# Fitting a helical minibinder to a curlin-associated protein

The binder covers a broad face of a curlin-associated protein from Burkholderiales, where strands rich in small polar side chains are bordered by tyrosine-bearing loops. It has 88 residues and meets this surface with two helices.

Target: MKISLSTLALGLAVAFGAPAMAANTGTVSQVGYNNDAGITQAYNDSGMSSISQNGTYNIATSNQQGNESASSKITQSDYNNSASVNQTNNDDLAKSTVYQDGTYNVAKVNQWDGENVTATATQVGYNNYANISQTGSNQTATSYQSGTYNVANISQK

Starting binder: SEEIEAVHEQMQQAHQEYREKSNELNEESQALLAEVYAASEDSDDPEAKRLRKEIQEDFNAKEEELDQEHLQQMQELREQLQEAMRQS

The predicted pose of the binder on its target:
């Protein structure tokens, strides 16, 4: 059986023996043609995910599992941009912001087993690639790409 | 030109195939993590932590391989595009 939580998923963290007050908010706004967005939120104390797509063939996924407080914002404009944000088992705040305006840009953010990790990826142009991977404490990563075929990799441990 | 269009179509196809493979990898990893969370009475249990770390490290390795293949493919197509533009 495939476990899939699509748009506006409410994650309930249940710990029998004590009530859990899990609060997840997922918002998808799509304007244009054949945009694809997926939000999965489970086992978070607090999860906030927002995907905004304005264009054609943009794909965005935001996965938040096992976080104390996770925040993800993906904004895509124009054509065939791809974004993936995975926030897994983070303490304190895990925050990710992805902005893509152009064509064939790829952004990936993986924040896992972290504590107070923040990532920002901004891409304007054609075929730019950004990969931000964070684990550990008090990590901040910022990538800004403007142009064509730029490659950025940030790995923080 | 016809050559330039052909390279652009190959870029679009390569990007689509990459997105499909990347999504499948994400879904597999997320499903395994959800199973560990559902089976755990305490998220701080050492066995649960070990399993989640193993899942994450496997995902990281597979993702890196997939991304390196994609970046190499797009670089090859970029070179083909530049050659086609020189001939037009």
């Amino acid at each position: 059986m495939k476990i899939s939580l699509s748009t506006l998923a409410l994650g309930l963290a249940v710990a029998f023996g004590a009530p859990a007050m899990a609060a997840n908010t997922g918002t998808v706004s799509q304007v244009g043609y054949n945009n694809d967005a997926g939000i999965t939120q489970a086992y978070n104390d607090s999860g906030m995910s927002s995907i905004s797509q304005n264009g054609t063939y943009n794909i965005a996924t935001s996965n938040q599992q096992g976080n104390e407080s996770a925040s993800s914002k993906i904004t895509q404009s124009d054509y065939n941009n791809s974004a993936s944000v995975n926030q897994t088992n983070n303490d304190d705040l895990a925050k990710s912001t992805v902005y893509q305006d152009g064509t064939y840009n790829v952004a990936k953010v993986n924040q896992w087993d972290g504590e107070n990790v923040t990532a920002t990826a901004t891409q304007v142009g054609y075929n730019n690639y950004a990969n931000i991977s964070q684990t550990g404490s008090n990590q901040t990563a910022t990538s800004y790409q403007s142009g064509t075929y730029n490659v950025a990799n940030i790995s923080q441990k | 030109s016809e050559e330039i269009e052909a390279v652009h179509e190959q870029m679009q196809q390569a990007h689509q195939e990459y997105r499909e493979k990347s999504n499948e990898l994400n879904e597999e990893s997320q499903a395994l993590l959800a199973e560990v969370y559902a089976a755990s009475e305490d998220s701080d249990d050492p066995e649960a932590k070990r399993l989640r770390k193993e899942i994450q490290e496997d995902f990281n390795a597979k993702e890196e391989e997939l991304d390196q293949e994609h970046l190499q493919q797009m670089q090859e197509l970029r070179e083909q595009l530049q050659e086609a533009m020189r001939q037009s």

All structures and outcomes here come from computer modelling, and none has been checked by experiment. Each mutant is built on, and compared with, the reference: the best binder so far.

## The central strands and the target's Y104

R19N + D67Y ranks far worse, with no reliable pose. In the starting binder, R19 hydrogen-bonds to the target's N80 and Y57 backbone, while D67 forms a salt bridge with the target's K108 and a hydrogen bond to Y129. Asparagine lacks arginine's reach and tyrosine lacks aspartate's charge, so either could be responsible.

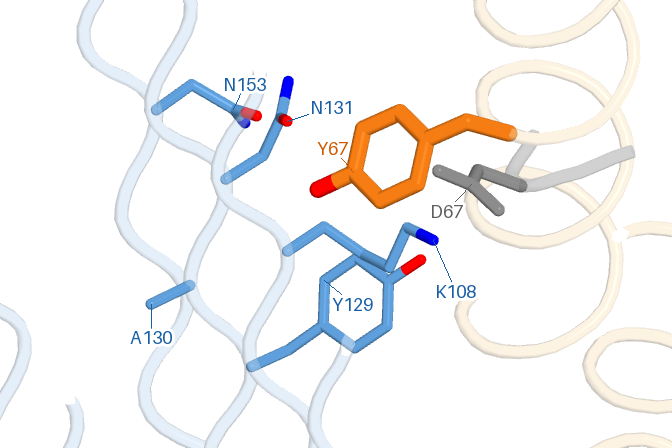
D67Y near the target's K108 and Y129, with the old side chain gray, the new one orange and target residues blue. Only one of the repeated predictions is pictured each time, with dashes for its possible hydrogen bonds; the discussion ignores those that don't recur across predictions.

With H15R + Q30S + E63I, predicted binding drops sharply and the model cannot place the binder convincingly. The original residues hydrogen-bond to the target's N80 backbone, Q65 and N110, respectively. Isoleucine also cannot replace E63's salt bridge to the target's K108.

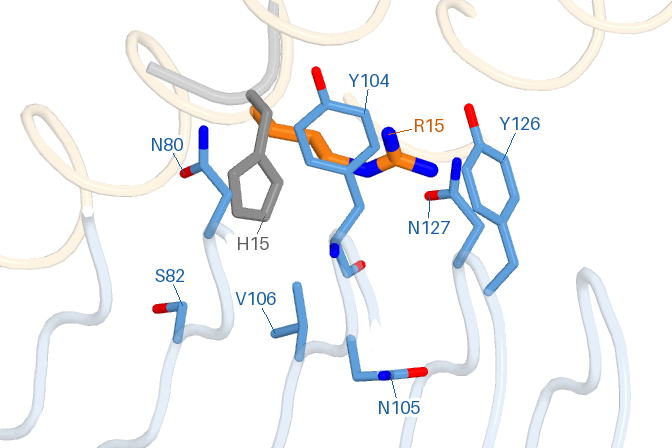
H15R, laid onto the earlier pose, near the target's N80 and Y104.

H15Y + M85E ranks better and becomes the reference. Like histidine, Y15 touches the target's Y104 and bonds to the N80 backbone, but it adds packing against N80 and a hydrogen bond at S82. Position 85 makes no lasting contact either way, so the longer, hydroxyl-tipped ring is the likelier contributor.

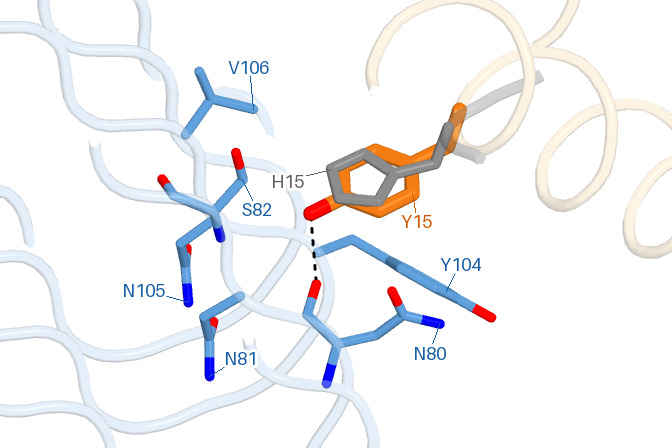
H15Y among the target's N80, S82 and Y104.

Q12I + N23W + L71I leaves predicted binding essentially unchanged. I12 still touches the target's Y104 without glutamine's hydrogen bond, W23 rests on the target's I59, and I71 keeps leucine's contacts with Y129 and V151. The extra packing brings no net benefit.

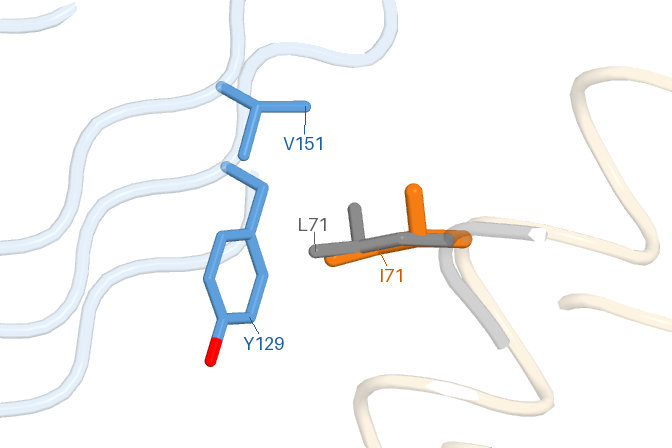
L71I beside the target's Y129 and V151.

## Along helix 1 toward the target's Y43

Predicted affinity falls steeply for N26Y + Q30E. The binder's N26 hydrogen-bonds to the target's N86, which tyrosine only grazes. E30 gains a bond to the target's T40, but the binder's E63 loses its bond to N110, despite new bonds from helix 2. A bulky ring may fit poorly among these small polar residues.

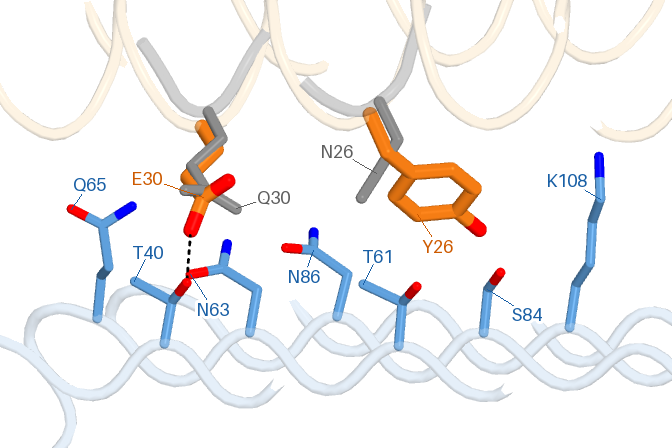
N26Y and Q30E near the target's T40, N63, Q65 and N86.

N26Y + Y37W + A38I also ranks far worse, yielding no dependable pose. Besides replacing N26 again, it enlarges the binder's Y37, which lies against the target's Y43, Q65 and G66, and adds bulk next door. Suspicion of N26Y grows, though it is never tested alone.

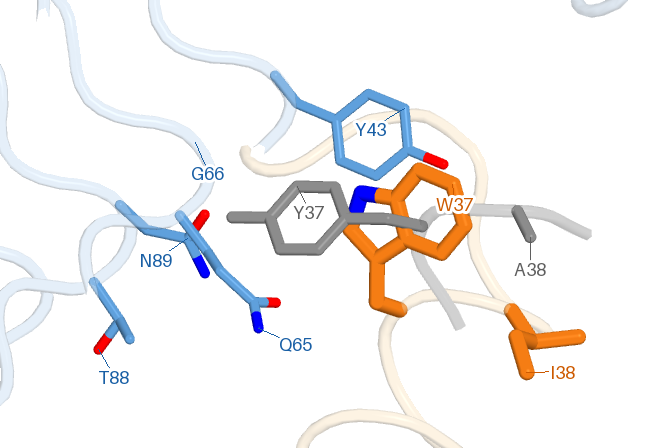
Y37W and A38I near the target's Y43, Q65 and G66.

Q12R + R78L ranks about level with the reference. R12 keeps contact with the target's Y104 but drops the hydrogen bond, and L78 leans on the target's Y149 as arginine does. Neither spot seems to need a particular polar group.

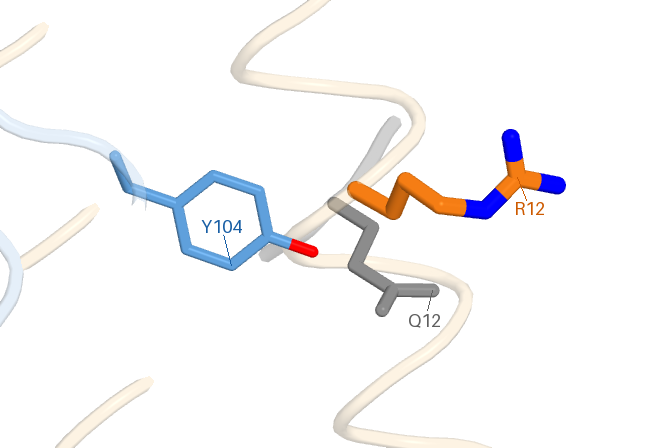
Q12R beside the target's Y104.

With M11F + Y37V, the modelled interface deteriorates greatly. F11 makes fuller contact with the target's Y149 than methionine, but V37 retains only Y43, giving up Q65 and G66. The binder shifts, and its E63 loses the bond to the target's N110. Tyrosine's broad ring may help seat this end.

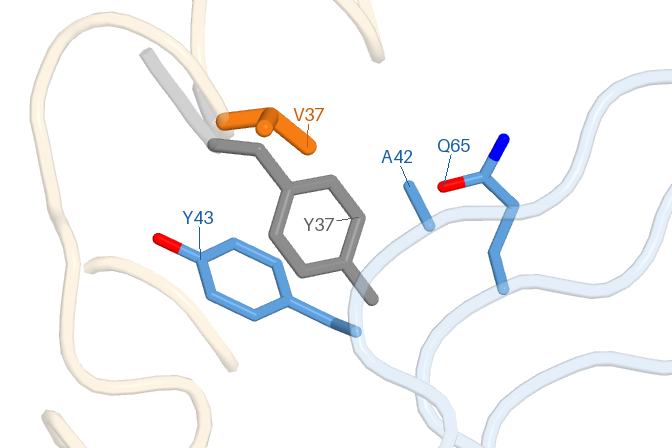
Y37V near the target's Y43 and Q65, with the old binder laid onto the new pose.

A34L + A38M makes little difference to predicted binding. Both alanines merely brush the target's Y43, and both replacements pack against it. There appears to be room here, but little reward for filling it.

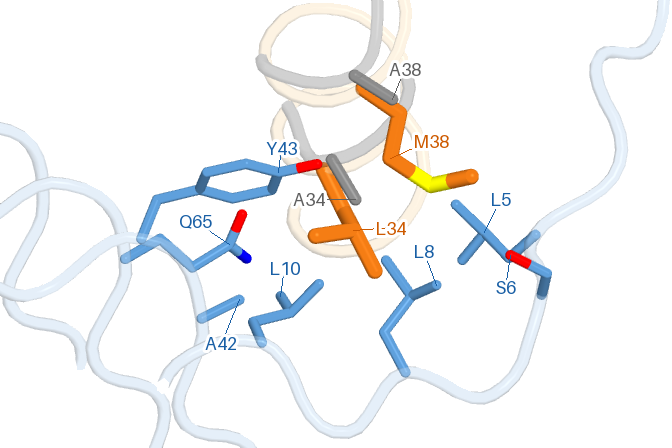
A34L and A38M around the target's Y43 and Q65.

## The patch around the target's W112

L33M + N60D + L71F ranks worse. M33 retains contact with the target's T88, and F71 with Y129 and V151, but D60 loses asparagine's packing on the target's W112. The binder's E63 again loses its bond to N110. A new salt bridge from the binder's R52 to the target's D113 apparently does not compensate.

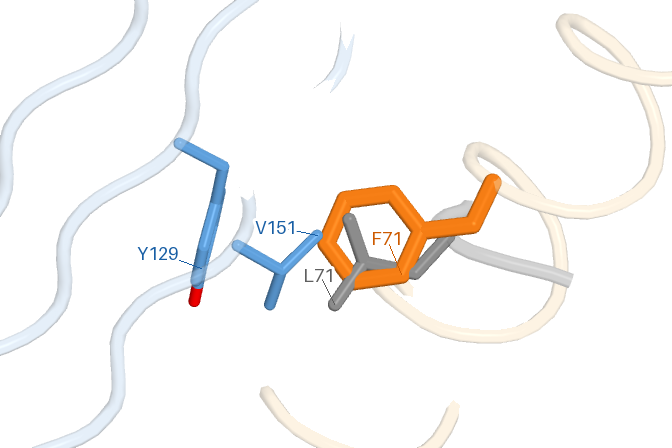
L71F against the target's Y129 and V151.

For L33V + R52L + Q56R, the modelled interface improves, and this mutant becomes the reference. V33 extends leucine's contact with the target's T88 to Q65 and W112, while L52 packs against N89, which arginine hardly reaches. R56 keeps glutamine's contact with W112 and adds a salt bridge to the target's D113.

The binder's unchanged I55 and F59 now meet W112 too. The smaller valine may let this group close around the tryptophan, though the three mutations cannot be credited separately.

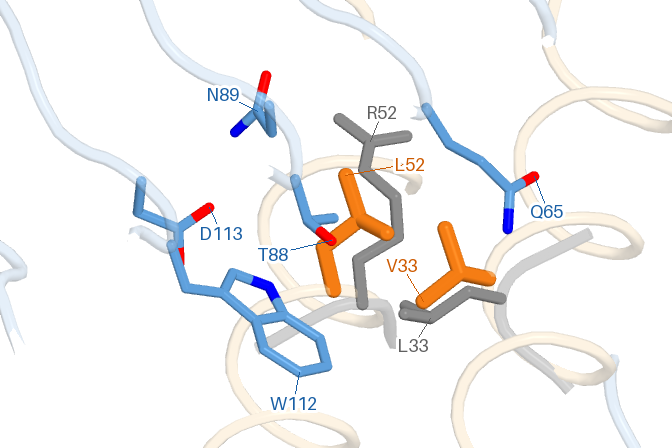
L33V and R52L near the target's Q65, T88, N89 and W112.

## The polar center and the rim

R19K + A39L + D67S greatly reduces predicted binding, and no trustworthy pose emerges. The binder's A39 has no steady contact to lose. Lysine keeps R19's charge but not its forked hydrogen-bonding head, and serine cannot form D67's salt bridge to the target's K108. Positions 19 and 67 again change together, so their effects remain entangled.

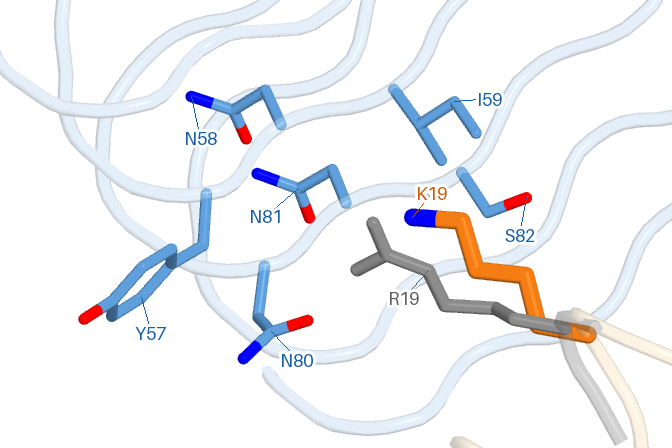
R19K, laid onto the earlier pose, near the target's Y57, I59, N80 and S82.

Y15Q + S40L + R78M ranks far below the reference. Q15 still reaches the target's N80 and Y104 but loses S82 and V106. L40, like serine, makes no stable contact, and M78 leaves the target's Y149. The binder moves, breaking the bond from its Y18 to the target's K108. The missing ring at 15 is a plausible cause.

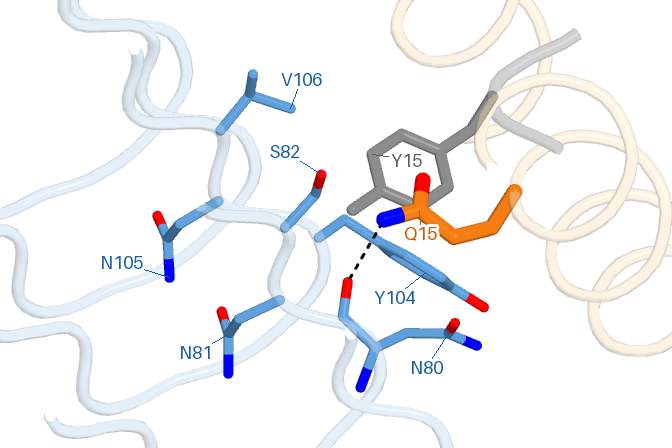
Y15Q among the target's N80, S82, Y104 and V106.

Predicted affinity holds roughly steady with A34G + R78A. G34 skims the target's Y43 and Q65 just as alanine does, and A78 still touches the target's Y149. The long arginine seems dispensable.

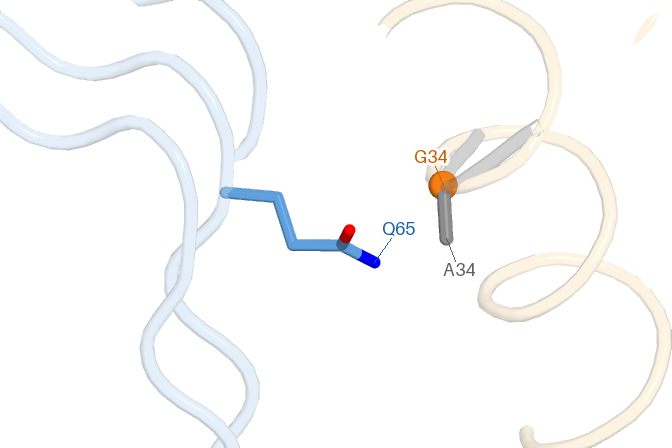
A34G beside the target's Q65.

I55L + E63L ranks much worse, leaving the binder's position uncertain. I55 normally rests on the target's W112, while E63 pairs with the target's K108 and hydrogen-bonds to N110 and N131. Leucine can make none of those polar links, making E63L the stronger suspect, consistent with the earlier mutant carrying E63I.

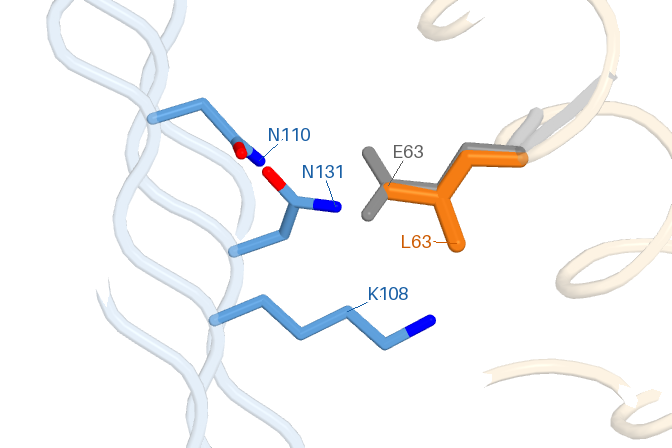
E63L, laid onto the earlier pose, near the target's K108, N110 and N131.

M11I + L52I + R56K leaves the ranking about the same. I11 trades the target's Y149 for Y104, and I52 leaves N89. K56 packs on the target's T88 and W112 without the D113 salt bridge, while the binder's V33 and I55 lose W112. These losses do not explain the level outcome, but suggest the bridge is optional.

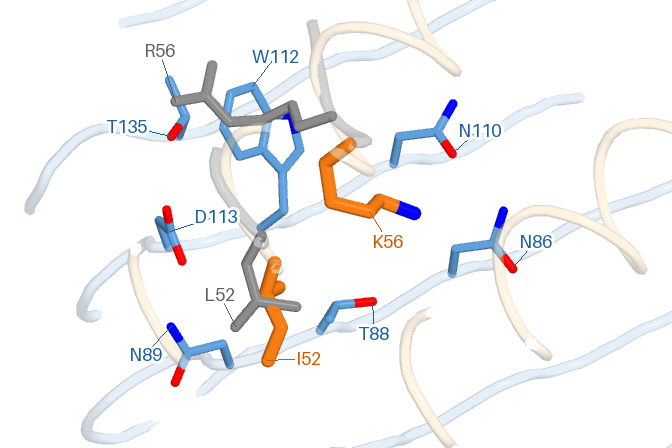
L52I and R56K near the target's T88, N89, W112 and D113.

With E41R + R78M, predicted binding barely changes. The binder's loop residue 41 gives up a glancing contact with the target's F16, and both M78 and the binder's M11 lose the target's Y149. This tolerance points away from R78M as the cause of the earlier drop with Y15Q.

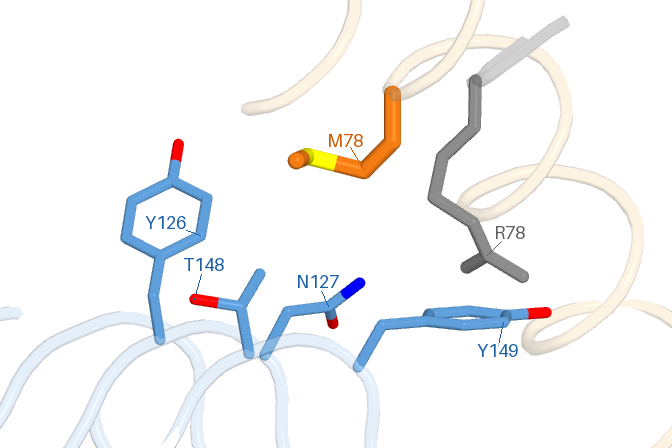
R78M near the target's T148 and Y149.

## The whole interface

The best design carries H15Y + L33V + R52L + Q56R + M85E. It ranks far better than the start, with a confidently predicted interface.

Final binder: SEEIEAVHEQMQQAYQEYREKSNELNEESQALVAEVYAASEDSDDPEAKRLLKEIREDFNAKEEELDQEHLQQMQELREQLQEAERQS

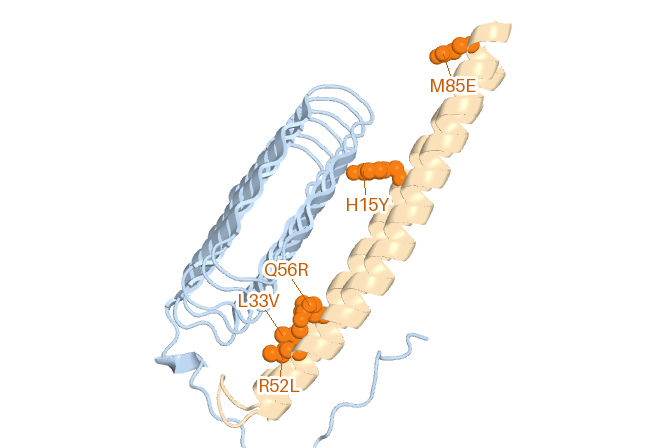
The final complex, with the target pale blue, the binder pale orange and side chains that differ from the start as orange spheres.

The predictions favor a polar center flanked by packed patches, although no mutation was tested alone. In the center, keep the binder's acidic E63 and D67 around the target's K108, the long R19 reaching N80, and the amides N26 and Q30 facing N86 and Q65.

On the flanks, they favor tyrosine at binder position 15, by the target's S82 and Y104, and at 37, against Y43. Around the target's W112 and N89, they prefer compact V33, nonpolar residues at 52, 55 and 59, and a long basic side chain at 56. Binder positions 12, 34 and 78 appear flexible.

The models argue against hydrophobic residues at 63, bulk at 26, replacing the tyrosines at 15 and 37, and altering the R19 and D67 pair.